# Tuning a nanobody against an ATP-binding cassette protein

The target was an ATP-binding cassette domain-containing protein from Gammaproteobacteria.

Target sequence: MVQPSDNVEFGPKPGPEPLFQLTGQDLGYGSQAVLKQLHLSIHAGEKVALLGPSGSGKSTLLRKLYHQQRHRCALLPQQLGLVEVLSVFHNIYMGRLSQRSALYNLFNLISPRPEPVTQIRSLAESLGIESLLWRSVDSLSGGQQQRTALGRALYQNCQLFIGDEPVSSVDPFRAESMLSLINQQHQTVVVALHDREQALSHFDRIIGLSRGRIVLDQPCSELEPQQLAAIYRS

Starting nanobody, numbered sequentially along its chain: EVQLVESGGGQVETGGSLRLSCQASGSISSIKKMAWFRQRPGKEREFVATINIASGYTTYGSSVKGRFTISRDNAKSTVYLQMNSLKPEDTAVYYCYALSLDSRSWGQGTQVTVSS

Structure prediction before any mutation:
């Protein structure tokens, strides 16, 4: 096999200034996971998967990154934060509360306007939850709730997306389409995953965490198979 | 193991079109991404396009976006690169690439020459 250059990178070259940066900080306190001396830069256009076992510090890292760009970044957190008594429509609509007037938001709570209804129905259709649009979230399965929360994040229409295991409660076929939607709608994406196959299938750069440390940070084109398996050994 | 065979290269005039093919064989069910890279004379290998096999999601290098299209035929285990509006700077050896959980595979390359 010809391997003249294993150092090629997928995707266009990143820009000169990072959107997200950590420069050797130790993060954490008390009994929380400690992130130790992390060096990390993520630039516009990157599709990054964050891998690692439970307790490795993934959620802490994602939260720190989110706070660097919170005004321009959609977040799908591990705790979905849905308002369970409200409908799928109203939960997704909440993704744009800060983009609209208080009167318009109140009006849409009581009598949804045609424009948001059309937009959110189309989004719900792409997530396979259109038939549930007017159902209260408390009547939904965990996977349907997760798709609703993703819909809320997608409705924000941001350039940046951070997600903490955004497809963990859905079947594998649906998970593939959701990851594809995330990558299509956002310029820059950072997502924590457990599934190595999903990471390779949908992302161009893999960052592995173990015990609060970055143990791997490689473009997919430079990965050796043993490196992925090693993230989870211990 | 995955073996990749490119075809469809050749000589074409500026503004013309070519369609490259890359047929995968072996352990093809394990492939997660396929991509095209190219190596221009005197330059390092550079990214052209990629496709995620399950989802069909595609990404393109900035110099080829809008002119090249990557696609797949999963029934034939084949990935295509449709190259339109070709320019002399597109002259290169084009390589097919496959990424799986266990391995990375490169094809042997196919020459594309765009004449003035």
């Amino acid at each position: 096999m010809v391997q003249p250059s294993d150092n090629v990178e997928f995707g266009p070259k990143p820009g000169p200034e990072p959107l997200f940066q950590l420069t050797g900080q130790d993060l954490g306190y008390g009994s929380q996971a400690v992130l130790k001396q992390l060096h990390l830069s993520i630039h516009a256009g990157e599709k990054v998967a964050l891998l690692g076992p439970s307790g490795s510090g993934k959620s802490t890292l994602l939260r720190k990154l989110y706070h660097q760009q919170r005004h321009r970044c959609a977040l799908l957190p591990q705790q979905l934060g849905l308002v369970e008594v409200l409908s799928v429509f109203h939960n997704i609509y909440m993704g744009r509360l800060s983009q609209r007037s208080a009167l318009y938001n109140l009006f849409n709570l009581i009598s949804p306007r045609p424009e948001p209804v059309t937009q959110i129905r189309s989004l719900a259709e792409s997530l396979g939850i259109e038939s549930l649009l007017w159902r209260s979230v408390d009547s939904l399965s965990g996977g349907q709730q997760q798709r609703t929360a993703l819909g809320r994040a997608l409705y924000q229409n941001c350039q940046l997306f951070i997600g903490d295991e955004p497809v963990s409660s859905v079947d594998p076929f649906r998970a593939e389409s959701m990851l594809s939607l995330i990558n299509q709608q956002h310029q820059t994406v950072v997502v924590a995953l457990h599934d190595r196959e999903q990471a390779l299938s949908h992302f161009d750069r893999i960052i592995g965490l173990s015990r609060g440390r970055i143990v791997l940070d490689q473009p997919c084109s430079e990965l050796e198979p043993q490196q992925l398996a090693a993230i989870y050994r211990s | 193991e995955v073996q990749l065979v490119e075809s469809g290269g050749g000589q074409v005039e500026t503004g013309g079109s070519l369609r490259l093919s890359c047929q995968a064989s072996g352990s093809i069910s394990s492939i997660k991404k396929m991509a095209w890279f190219r190596q221009r004379p005197g330059k390092e290998r550079e990214f052209v396009a990629t496709i995620n096999i399950a989802s069909g999601y595609t990404t393109y290098g900035s110099s080829v976006k809008g002119r090249f299209t990557i696609s797949r035929d999963n029934a034939k285990s084949t990935v295509y690169l449709q190259m339109n509006s070709l320019k002399p700077e597109d002259t290169a050896v084009y390589y097919c690439y496959a990424l799986s959980l266990d391995s990375r595979s490169w094809g042997q390359g196919t020459q594309v020459t765009v004449s003035s």

Every structure and binding outcome here comes from computation rather than measurement.

## 1. Leu99 to Phe and Leu101 to Ala

If Leu99 to Phe and Leu101 to Ala were applied to the binder, the prediction went, binding would go down. These mutations enlarged one CDR3 side chain and trimmed another. Neither the starting design nor the variant could be placed reliably on the target, so no contacts explained the difference. The starting design remained the baseline.

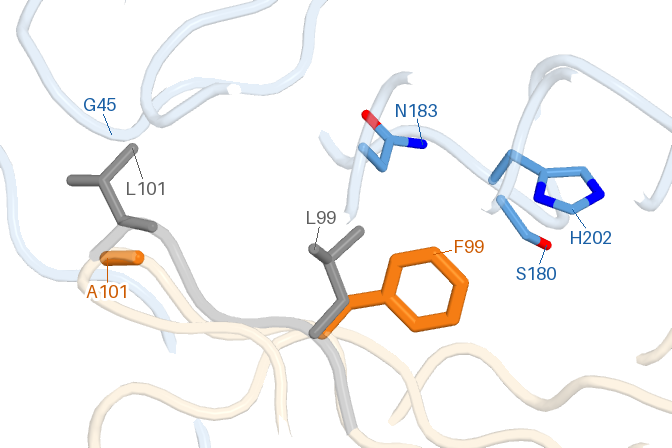
Leu99 to Phe and Leu101 to Ala, with the old binder laid onto the new pose, showing old side chains in gray, new ones in orange, and target Gly45, Ser180, Asn183 and His202 in blue. Here and below, any dashes link polar atoms that lie close in one sampled model; the text counts only contacts that most of the models share.

## 2. Tyr97 to Leu

Applied to this binder, Tyr97 to Leu was predicted to be beneficial for binding. The previously unplaced nanobody now had a defined position, with Leu97 in CDR3 resting against target Phe10 and Ser221. A smaller nonpolar side chain may have fitted beside the Phe10 ring more easily than tyrosine did. This variant became the baseline.

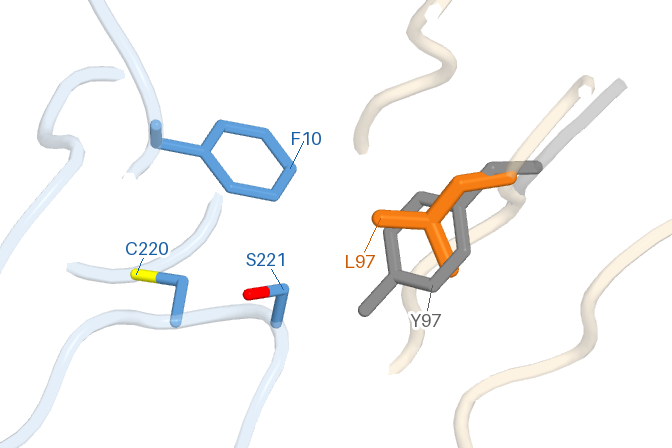
Tyr97 to Leu beside target Phe10, Cys220 and Ser221.

## 3. Ser55 to Met

The modelled interface for Ser55 to Met was likely far better than the baseline's. In CDR2, Ser55 had hydrogen-bonded to target Ser180, whereas methionine lay along target Glu176, Ser177 and Ser180. Covering that stretch of helix with a long, flexible side chain was apparently worth more than the lost bond.

Binder Lys32, through a backbone interaction, and Asn52 also gained hydrogen bonds to target Ser201. Met55 was carried forward.

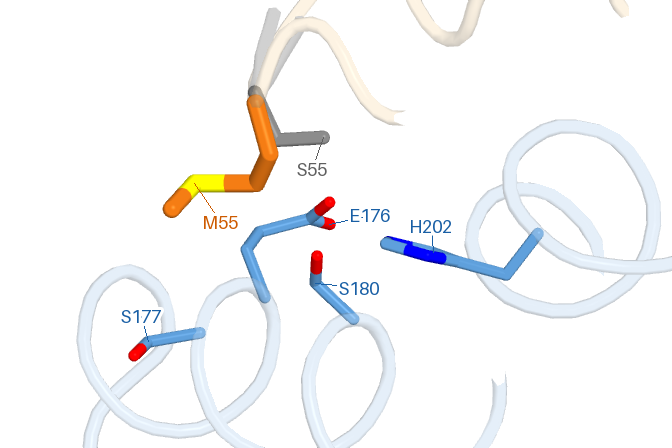
Ser55 to Met with target Glu176, Ser177, Ser180 and His202.

## 4. Ala35 to Tyr and Arg104 to Asn

With Ala35 to Tyr and Arg104 to Asn, the binder was expected to hold the target far less avidly. Ala35 in CDR1 had sat against target Phe10. Arg104 in CDR3 had formed a salt bridge with target Glu224, hydrogen-bonded to the Ser221 backbone, and leaned on Ser221 and Glu222.

The variant had no dependable placement and was dropped. Tyrosine might have crowded Phe10, and asparagine lacked arginine's reach and charge, but the two effects could not be separated.

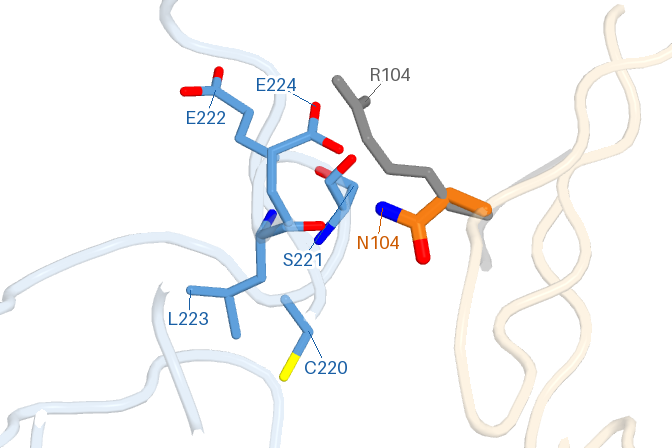
Arg104 to Asn, overlaid on the baseline pose, with target Cys220 through Glu224.

## 5. Lys32 to Arg and Ser103 to Gly

It seemed that Lys32 to Arg and Ser103 to Gly left predicted affinity much higher. In CDR1, Arg32 did what lysine had done, touching target Glu197 and Ser201 with a salt bridge to the former and a backbone hydrogen bond to the latter. In CDR3, Gly103 only grazed target Pro225, as serine had.

In the framework, Phe47 picked up target Pro12, while Phe37 lost target Glu9 and Trp106 lost target Val8. These shifts did not explain so large a gain, and neither mutation could be credited alone. Both joined the baseline.

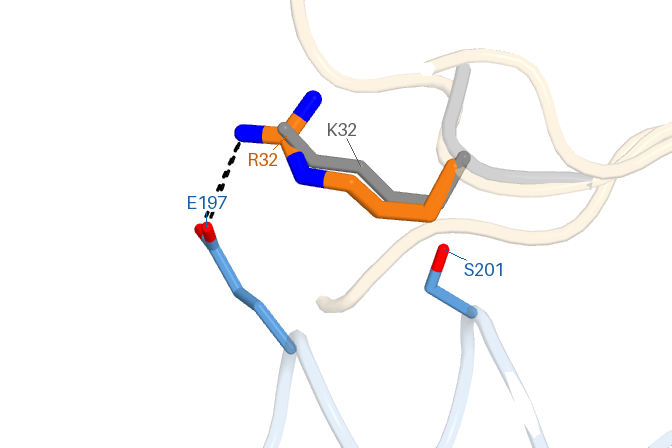
Lys32 to Arg beside target Glu197 and Ser201.

## 6. Arg104 to Gln

According to the model, Arg104 to Gln likely diminished binding sharply. The baseline arginine paired with target Glu224, lay against Ser221 and Glu222, and hydrogen-bonded to the backbones of Ser221 and Leu223. With glutamine, the nanobody no longer settled convincingly anywhere.

Glutamine can donate hydrogen bonds but is shorter and neutral, so this lone mutation suggested that the acidic patch needed arginine's charge, its reach, or both. Arg104 stayed.

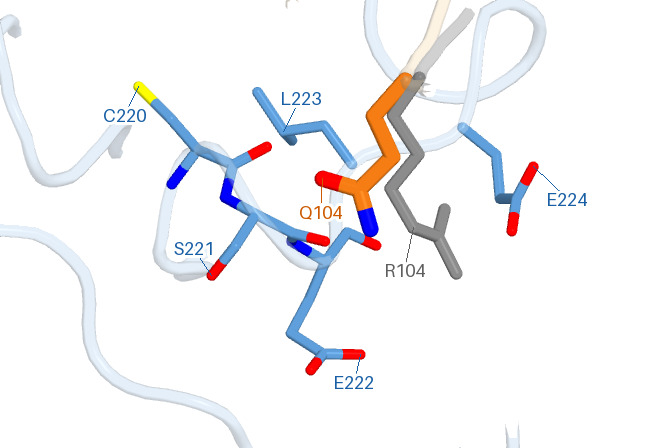
Arg104 to Gln, overlaid on the baseline pose, with target Cys220 through Glu224.

## 7. Ala35 to Gly

When Ala35 to Gly was applied, computed binding went down steeply. Alanine's methyl group had pressed against target Phe10, which glycine hardly reached. Regained contacts from binder Phe37 to target Glu9 and binder Trp106 to target Val8 did not compensate. Removing the methyl probably left a gap beside the ring, and glycine may also have loosened the backbone. The baseline kept Ala35.

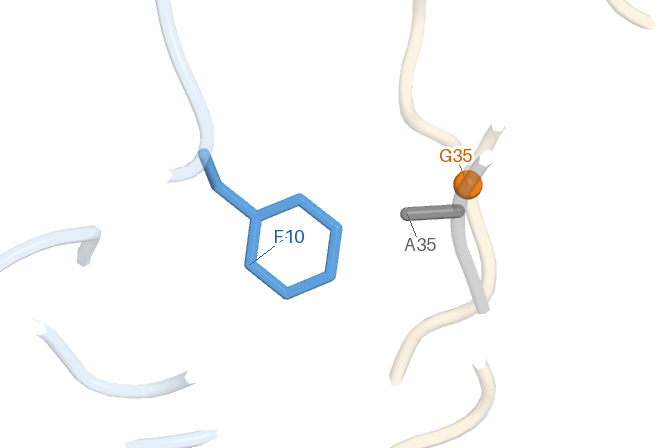
Ala35 to Gly beside target Phe10.

## 8. Leu97 to Tyr and Ser100 to Tyr

Together, Leu97 to Tyr and Ser100 to Tyr were predicted to be strongly detrimental to binding. Tyr97 kept leucine's contacts with target Phe10 and Ser221 and added a hydrogen bond to the Ser221 backbone. Further along CDR3, position 100 merely brushed target Leu200 before and after.

Binder Tyr57 gained target His202, but binder Phe47 and Thr59 lost target Pro12, and Thr50 lost target Phe10. A bulkier residue 97 may have shifted the binder against that loop, which would fit variant 2, though Tyr100 could also have contributed. Neither mutation was kept.

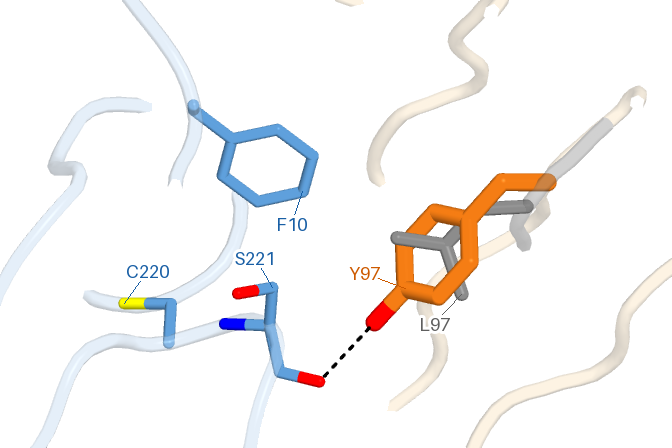
Leu97 to Tyr with target Phe10, Cys220 and Ser221.

## 9. Ala54 to Asn and Leu101 to Ile

The predicted interface for Ala54 to Asn and Leu101 to Ile was likely about equal to the baseline's. Ile101 lay against target Arg196 and Glu197 just as leucine had, while Asn54 in CDR2 gave up most of alanine's contact with target Glu176.

Binder Tyr57 gained target His202, and binder Arg32 and Asn52 lost hydrogen bonding to target Ser201. These changes were perhaps minor, or cancelled out. The baseline stood.

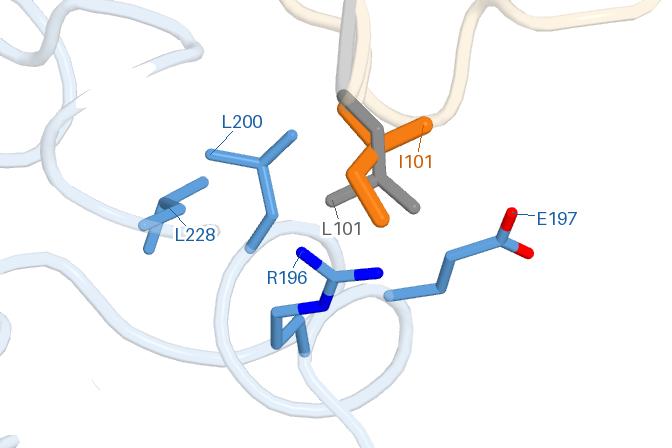
Leu101 to Ile with target Arg196, Glu197, Leu200 and Leu228.

## 10. Arg104 to His

With Arg104 to His, the modelled binder gripped the target far less avidly. Where arginine had supplied a salt bridge to target Glu224 and hydrogen bonds to the nearby backbone, histidine gave no trustworthy complex. Being shorter and mostly uncharged at neutral pH, it plausibly shared glutamine's shortcomings. The variant was set aside.

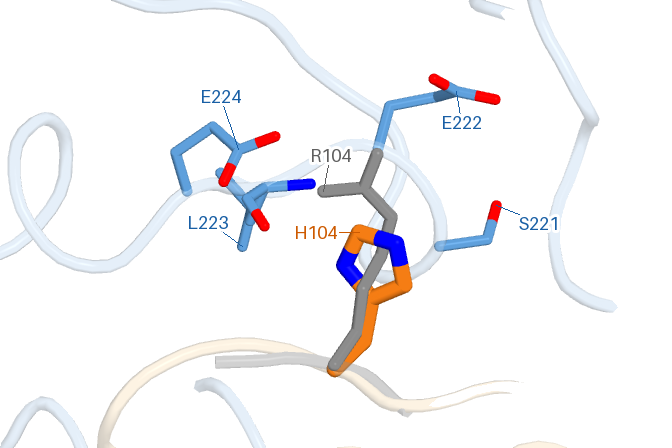
Arg104 to His, overlaid on the baseline pose, with target Ser221 through Glu224.

## 11. Leu99 to Ile

Leu99 to Ile appeared to leave computed affinity about where it was. Both isomers nestled against target Phe10, Leu200 and Cys220, suggesting that this hydrophobic spot tolerated different branching at the same size. Target Ser201 lost its backbone hydrogen bond with binder Arg32 and its contact with binder Lys33, at little apparent cost. Leu99 remained in the baseline.

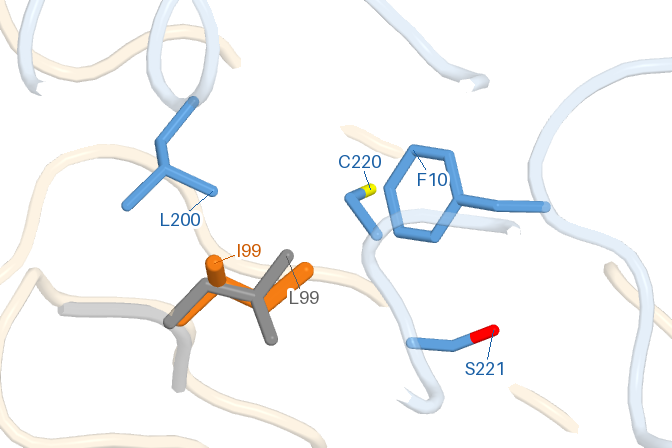
Leu99 to Ile with target Phe10, Leu200, Cys220 and Ser221.

## 12. Thr50 to Val and Arg104 to Ser

From what the model said, Thr50 to Val and Arg104 to Ser likely weakened binding greatly. Thr50 in CDR2 had touched target Phe10 and Arg104 had held target Ser221 through Glu224, but the variant's position was uncertain.

Valine is close to threonine in shape, and the earlier replacements of Arg104 made serine the likelier culprit, although Val50 was never tested alone. Both mutations were discarded.

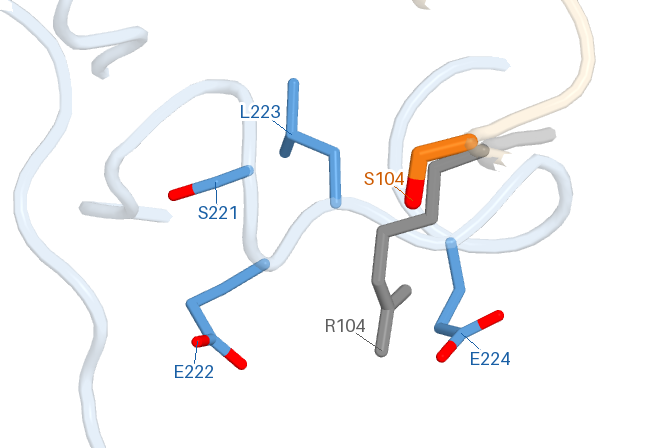
Arg104 to Ser, overlaid on the baseline pose, with target Ser221 through Glu224.

## 13. Leu99 to Phe and Leu101 to Ile

Once Leu99 to Phe and Leu101 to Ile were applied, predicted binding fell a long way. Leu99 had fitted among target Phe10, Leu200 and Cys220, and Leu101 against target Arg196 and Glu197. The variant found no credible binding position.

Because Ile101 had been tolerated in variant 9, suspicion fell on Phe99, whose ring may have been too large. Variant 1 was consistent with that reading, but neither isolated the mutation. The baseline was unchanged.

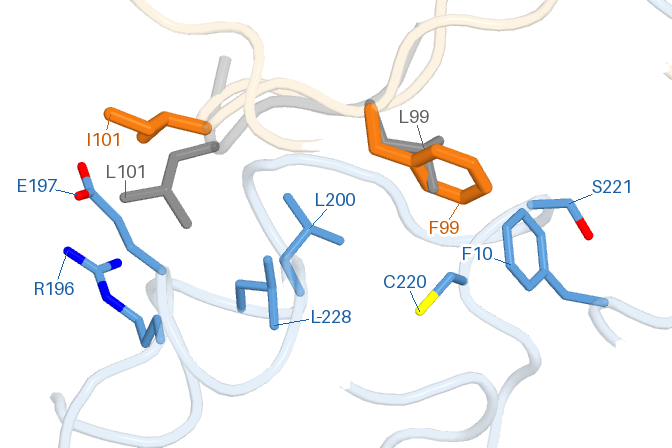
Leu99 to Phe and Leu101 to Ile, overlaid on the baseline pose, with target Phe10, Arg196, Glu197, Leu200 and Cys220.

## 14. Ser100 to Gly

Applied to this binder, Ser100 to Gly was predicted to be roughly neutral for binding. Both residues only skimmed target Leu200, so the serine side chain probably contributed little. Binder Tyr57 and Trp106 gained target His202 and Val8, respectively, while Arg32 lost its backbone hydrogen bond to target Ser201 and Leu97 lost target Ser221. The mutation was not carried forward.

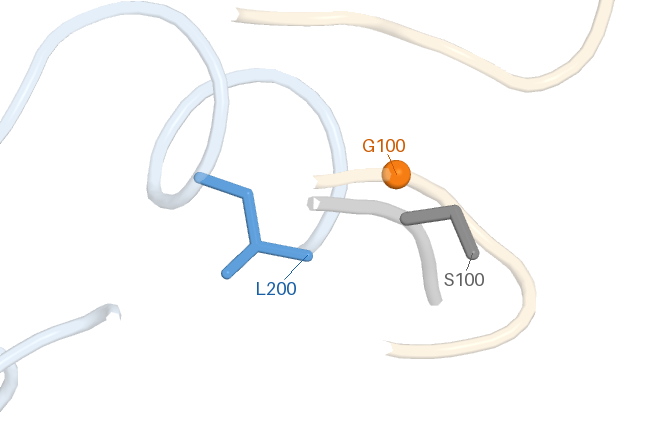
Ser100 to Gly beside target Leu200.

## The final design

The best design was variant 5, which carried Lys32 to Arg, Ser55 to Met, Tyr97 to Leu and Ser103 to Gly. It had a confidently modelled interface and was predicted to bind far better than the start.

Final sequence: EVQLVESGGGQVETGGSLRLSCQASGSISSIRKMAWFRQRPGKEREFVATINIAMGYTTYGSSVKGRFTISRDNAKSTVYLQMNSLKPEDTAVYYCLALSLDGRSWGQGTQVTVSS

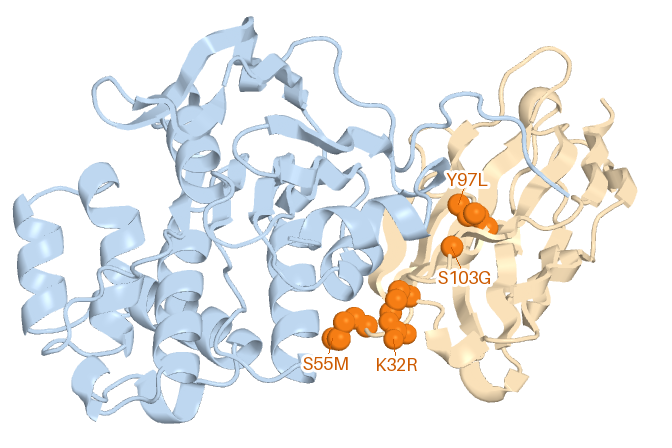
The whole final complex, with the target in pale blue, the binder in pale orange, and side chains that differ from the start as orange spheres.

## What this target wants

The predictions favored a snug, largely nonpolar surround for target Phe10, built from binder Lys33, Ala35, Phe37, Phe47, Thr50, Leu97 and Leu99. Size appeared to matter: alanine suited position 35, leucine suited 97, and either leucine or isoleucine suited 99.

Around that core, they favored arginine at 104 for target Glu224 and the neighboring backbone, and methionine at 55 along the target helix from Glu176 to Ser180. The best designs also placed a positive side chain at 32 against target Glu197, and an aliphatic one at 101 against target Arg196 and Glu197.

The predictions argued against shorter, uncharged replacements for Arg104, glycine at 35 and tyrosine at 97. Aromatic rings at 35 and 99 also looked worth avoiding, though that evidence came only from paired mutations.